Editing an antibody Fv against a Phytoplasma transcription termination factor

The target was a transcription termination factor from Phytoplasma, possibly a single domain of it: MKKIRNSIIIDLYQYDFYQNNIHNNDNININILKHIIKNIDLIDLIIKKNLYNYEINRLNKVDKAIIRLATFELLNKKNSHKIIINEAIELTKKYSDLNNSKQYKFNNKILHLIFEDVEKNKYKINEL

The starting binder was an antibody Fv: VH: QVQLVQSGAEVKKPGASVKVSCKGSGYSFKQDIIHWVRQAPGQRLEWIGEIIPLFGVTKYNQKFKGRVTLTVDISASTAYMELSSLRSEDTAVYYCARLSGREGYPGTLDIWGQGTLVTVSS VL: DVVMTQSPLSLPVTPGEPASISCRSSQSLSEFFPNTYLNWYLQKPGQSPQLLIYGVSNRASGVPDRFSGSGSGTDFTLKISRVEAEDVGVYYCMQRSISSFTFGQGTKVEIK

Binder residues carry H: for the heavy chain or L: for the light, and target residues have no prefix; numbering is sequential along each chain. The site combined a largely hydrophobic helical surface (I9, I10, Y13, F17, V62, Y95), a loop from Y18 to N21, and a polar patch at N60 and K61.

Each round edited the best design so far, called the reference. All structures were computed, and every effect on binding was a judgment of a predicted interface rather than a measurement.

Round 1 tried H:F55Y/H:V57M in CDR-H2. Versus the reference, this variant was predicted to be much the weaker binder. H:F55 had rested against I9, I10, Y13 and Y95, and H:V57 against I10. The variant could not be placed reliably, so it was only an inference that this greasy patch disfavored an added hydroxyl or a longer neighbor. Both edits were dropped.

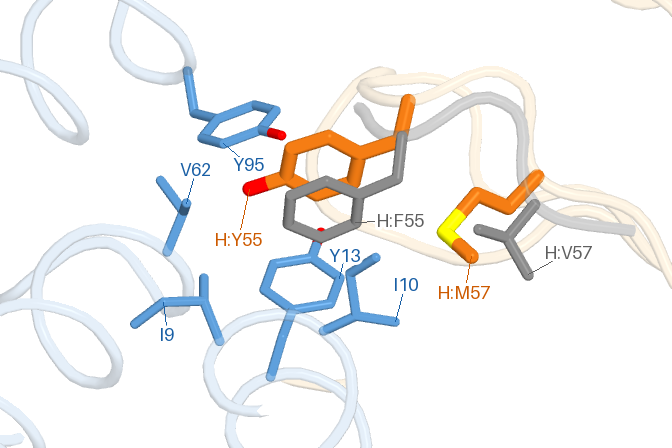
H:F55Y/H:V57M laid onto the earlier pose near I9, I10, Y13, V62 and Y95, with old side chains gray, new ones orange and target residues blue. Only one of the repeated predictions is pictured each time, with dashes for its possible hydrogen bonds; the text counts only contacts that most of the models share.

Round 2 made H:Q31N/H:D32S in CDR-H1, and the variant was expected to bind more avidly than the reference. H:N31 kept a backbone hydrogen bond to Y13 and added packing and a hydrogen bond with N60. H:D32 had only grazed Y13 and F17, whereas H:S32 bonded to Y13 through its backbone. The shorter amide, the removed charge or both may have helped the loop settle. This variant became the reference.

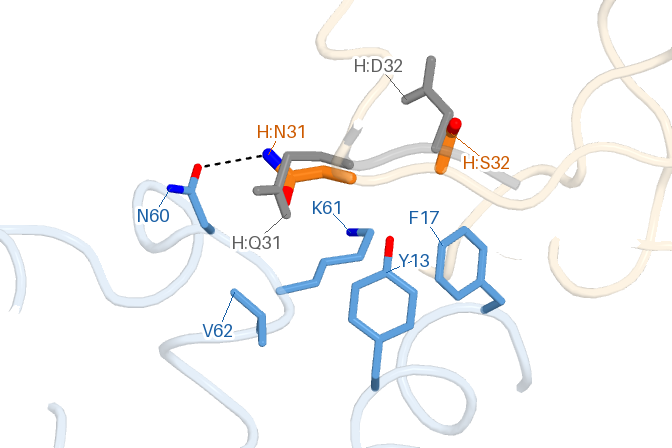
H:Q31N/H:D32S beside Y13, F17 and N60.

Round 3 combined H:F55Y/H:L99M/L:R96L, which made predicted binding far worse. H:F55 had occupied the hydrophobic patch, H:L99 had lain against F17 and Y18, and L:R96 had hydrogen-bonded to Y18, as a leucine side chain cannot. No trustworthy pose emerged. Suspicion fell again on H:F55Y, though it was never tested alone, and the reference stood.

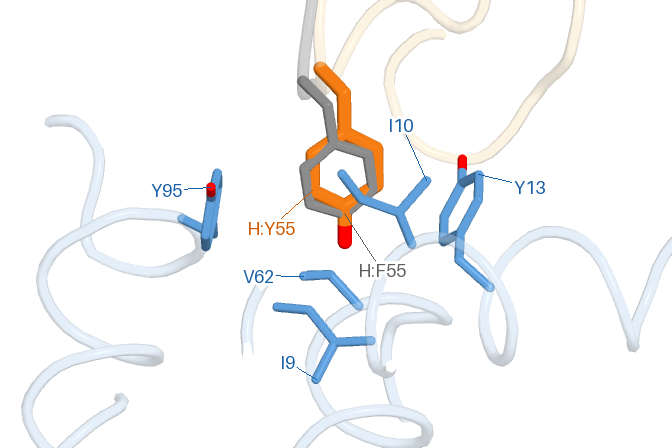
H:F55Y among I9, I10, Y13, V62 and Y95.

Round 4 put H:R102G/H:G107E into CDR-H3. Against the reference, this was modelled as a far weaker binder. H:R102 had reached along Y15, D16 and F17 and bonded to D16, Y18 and N20; glycine merely brushed Q19. H:E107 touched Y18 but lacked the backbone bond that H:G107 had made with F17. Losing either hold could explain the drop, and neither edit was kept.

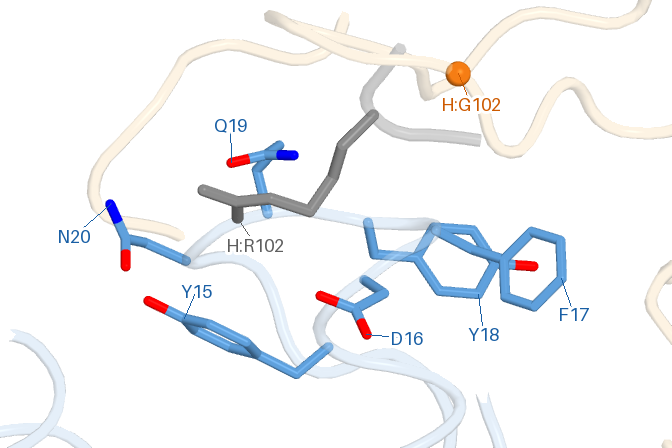
H:R102G along the stretch from Y15 to N20.

Round 5 introduced H:N31D/H:G56K/L:E31S, predicted to bind more tightly than the reference. H:D31 gave up the asparagine's bonds to Y13 and N60, but nestled against N60 and K61, bonding to the backbone of K61 and forming a salt bridge with its side chain. An acid beside a lysine was a plausible gain. The other positions made no stable contact before or after, though their charge changes could have mattered. All three edits were carried forward.

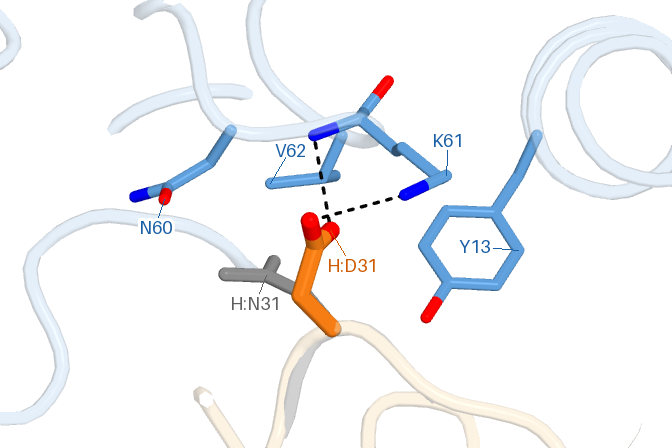
H:N31D with Y13, N60, K61 and V62.

Round 6 tested H:K59Y/L:F32H, which left computed binding about the same. In CDR-H2, H:K59 had skimmed H23, while tyrosine leaned on H23 and N25 and hydrogen-bonded to Q14 and N25. In CDR-L1, histidine lost a faint contact with I22. Losses elsewhere, including the H:D31 salt bridge, may have offset the new bonds. The reference was unchanged.

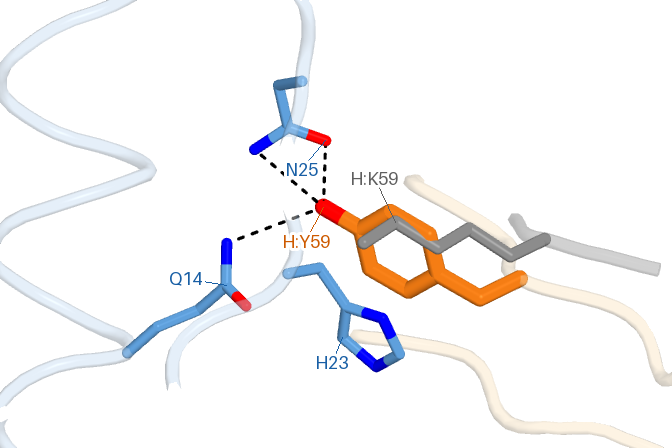
H:K59Y near Q14, H23 and N25.

Round 7 paired H:G107H/L:F33I. Versus the reference, it was predicted to be the weaker binder by a wide margin. H:H107 retained the backbone bond with F17 and added bonds to Y18 and N20, but L:I33 lost the phenylalanine's packing on N21 and I22. H:I33 also left Y13, and H:R102 left Y15. Bulk at H:107 perhaps displaced its neighbors despite making contacts of its own. The pair was discarded.

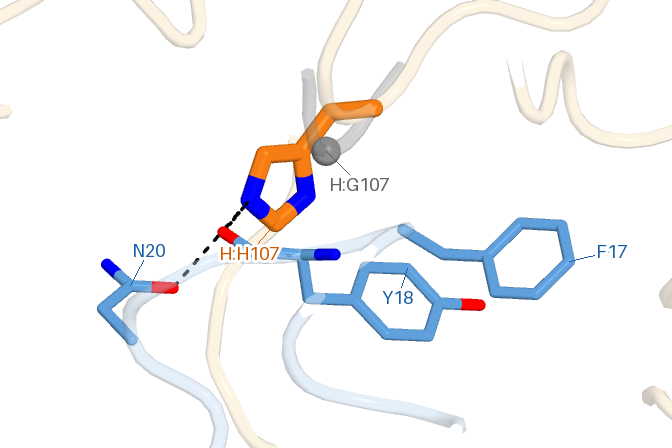
H:G107H beside F17, Y18 and N20.

Round 8 tried H:D31F/H:L99N, expected to bind far less avidly than the reference. H:F31 lay against N60 and V62 and made a backbone bond to Y13, but gave up K61. H:N99 exchanged packing on F17 and Y18 for a hydrogen bond to Y18. Putting a ring at the polar patch and an amide against the aromatics may have mismatched both places. The reference stayed.

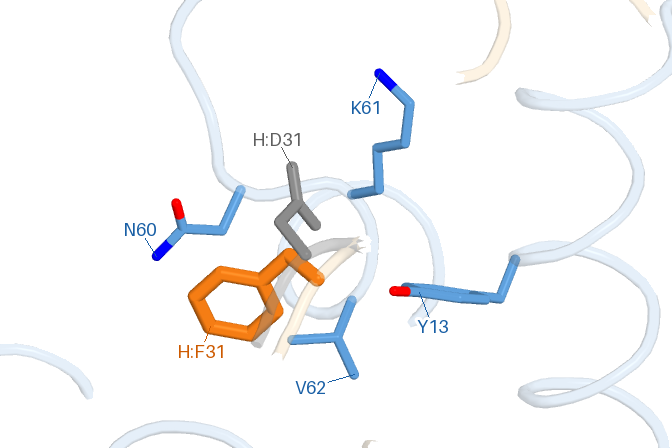
H:D31F with Y13, N60, K61 and V62.

Round 9 made H:L99N/L:F33Y/L:I98P, which worsened predicted binding. H:N99 scarcely reached F17 and Y18, and L:Y33 traded packing on N21 and I22 for a glancing contact with H23. In CDR-L3, L:P98 settled against H23, whereas isoleucine had only grazed N24 and N25. Loss of the leucine's packing, shared with the previous round, was a likely contributor. None of the edits was retained.

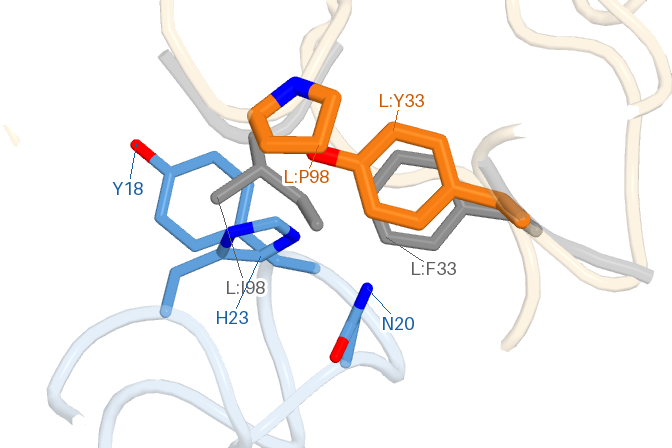
L:F33Y/L:I98P near Y18, N20 and H23, with the old binder laid onto the new pose.

Round 10 introduced H:L54I/L:F33S. Compared with the reference, this was modelled as the stronger binder. H:I54 packed against Y13 and Y95, where leucine had met V62 and Y95. L:S33 replaced packing on N21 and I22 with a hydrogen bond to the Q19 backbone, and the backbones of L:S31 and L:F32 gained bonds to N21. The small serine may have let CDR-L1 approach the target loop. Although the H:D31 salt bridge was lost, this variant became the reference.

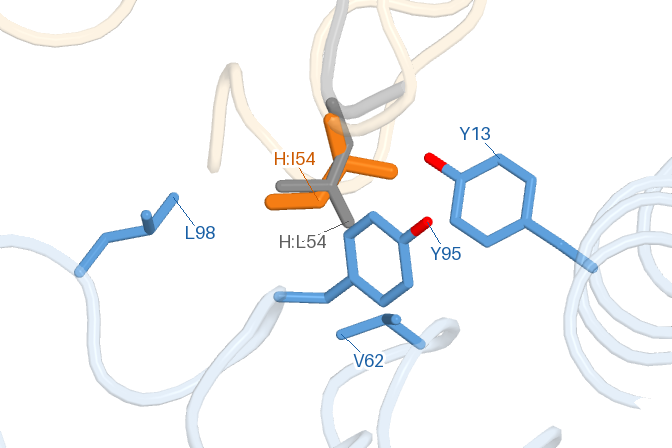
H:L54I among Y13, V62, Y95 and L98.

Round 11 tested H:I33L/L:I98E, predicted to bind less tightly than the reference. H:I33 had contacted Y13 and F17, while leucine shifted to F17 and Y18. L:E98 lost the isoleucine's packing on N20 and hardly reached N21 or H23. The recently gained CDR-L1 bonds also vanished, suggesting that the light chain had shifted. Both edits were set aside.

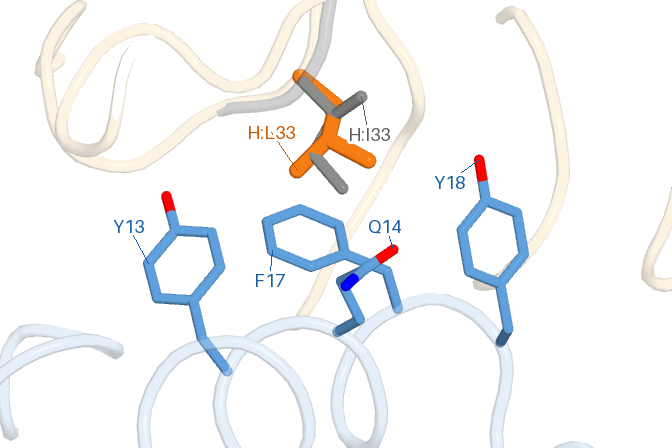
H:I33L beside Y13, Q14, F17 and Y18.

Round 12 combined L:F32V/L:S33G/L:R96K, which made no clear difference to computed binding. The two edited CDR-L1 positions lost their bonds to N21 and Q19, but L:N35 and L:Y37 picked up N20, possibly in compensation. L:K96 still packed against Y18, now bonding through its backbone. The reference was kept.

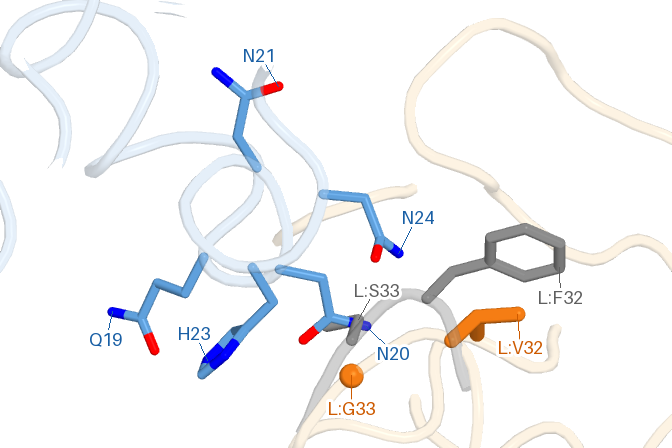
L:F32V/L:S33G near Q19, N20, N21 and H23.

Round 13 tried H:L99D/L:Y37F. Versus the reference, this was predicted to be a much weaker binder. H:D99 kept contact with F17 but lost Y18. L:Y37 had touched Y18 and bonded to the Q19 backbone, whereas phenylalanine, lacking the hydroxyl, held neither. A charge against aromatic rings and a missing hydrogen bond were both plausible costs. The edits were dropped.

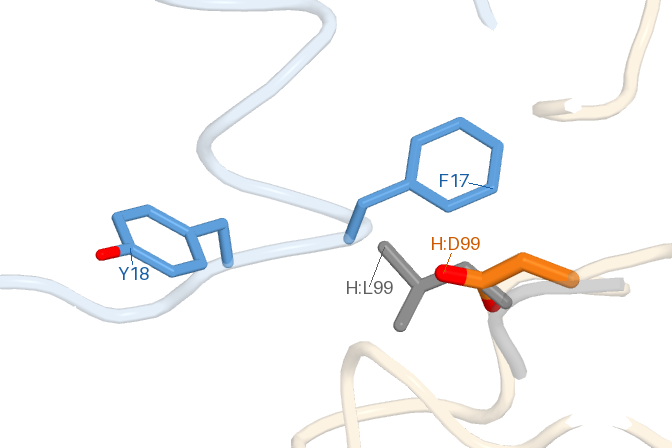
H:L99D with F17 and Y18.

Round 14 made H:S100N/L:S97G, expected to bind less avidly than the reference. H:100 only brushed F17 with either side chain, and L:G97 grazed N20 where serine had made no lasting contact. These contacts did not explain the result, though the loss of the H:R102 backbone bond with D16 and the H:E103 salt bridge with K61 suggested an indirect effect. Neither edit was kept.

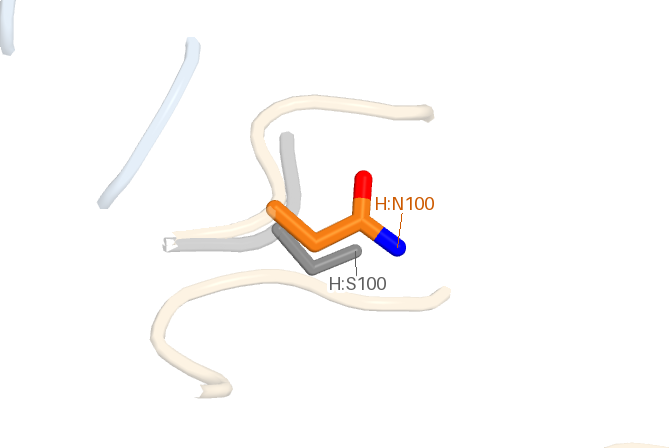
H:S100N, with no target residue near enough to be drawn.

The best design overall came from round 10. It carried H:Q31D/H:D32S/H:L54I/H:G56K/L:E31S/L:F33S, had a confidently modelled interface, and was predicted to bind far better than the start.

Its sequence was: VH: QVQLVQSGAEVKKPGASVKVSCKGSGYSFKDSIIHWVRQAPGQRLEWIGEIIPIFKVTKYNQKFKGRVTLTVDISASTAYMELSSLRSEDTAVYYCARLSGREGYPGTLDIWGQGTLVTVSS VL: DVVMTQSPLSLPVTPGEPASISCRSSQSLSSFSPNTYLNWYLQKPGQSPQLLIYGVSNRASGVPDRFSGSGSGTDFTLKISRVEAEDVGVYYCMQRSISSFTFGQGTKVEIK

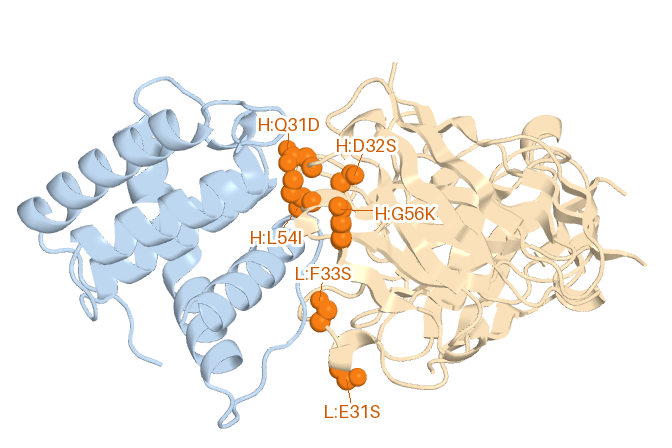
The whole final complex, with the target pale blue, the binder pale orange and side chains that differ from the start as orange spheres.

The predictions favored a hydrophobic center: H:F55 over I9, I10, Y13, V62 and Y95, isoleucines at H:33, H:52 and H:54 around Y13, and H:L99 against F17 and Y18. Around it they favored polar partners, with the acids H:D31 and H:E103 near K61, a small H:S32 by Y13, and H:R102 and H:G107 pairing with the target backbone. On the light chain, they favored a small residue at L:33, with L:Y37 and a long basic side chain at L:96 holding Y18.

They disfavored variants with tyrosine at H:55, a polar or charged residue at H:99, or bulk at H:107, and extra hydrogen bonds alone did not ensure better predicted binding. Because the edits always came in groups, each preference at a single position remained an inference.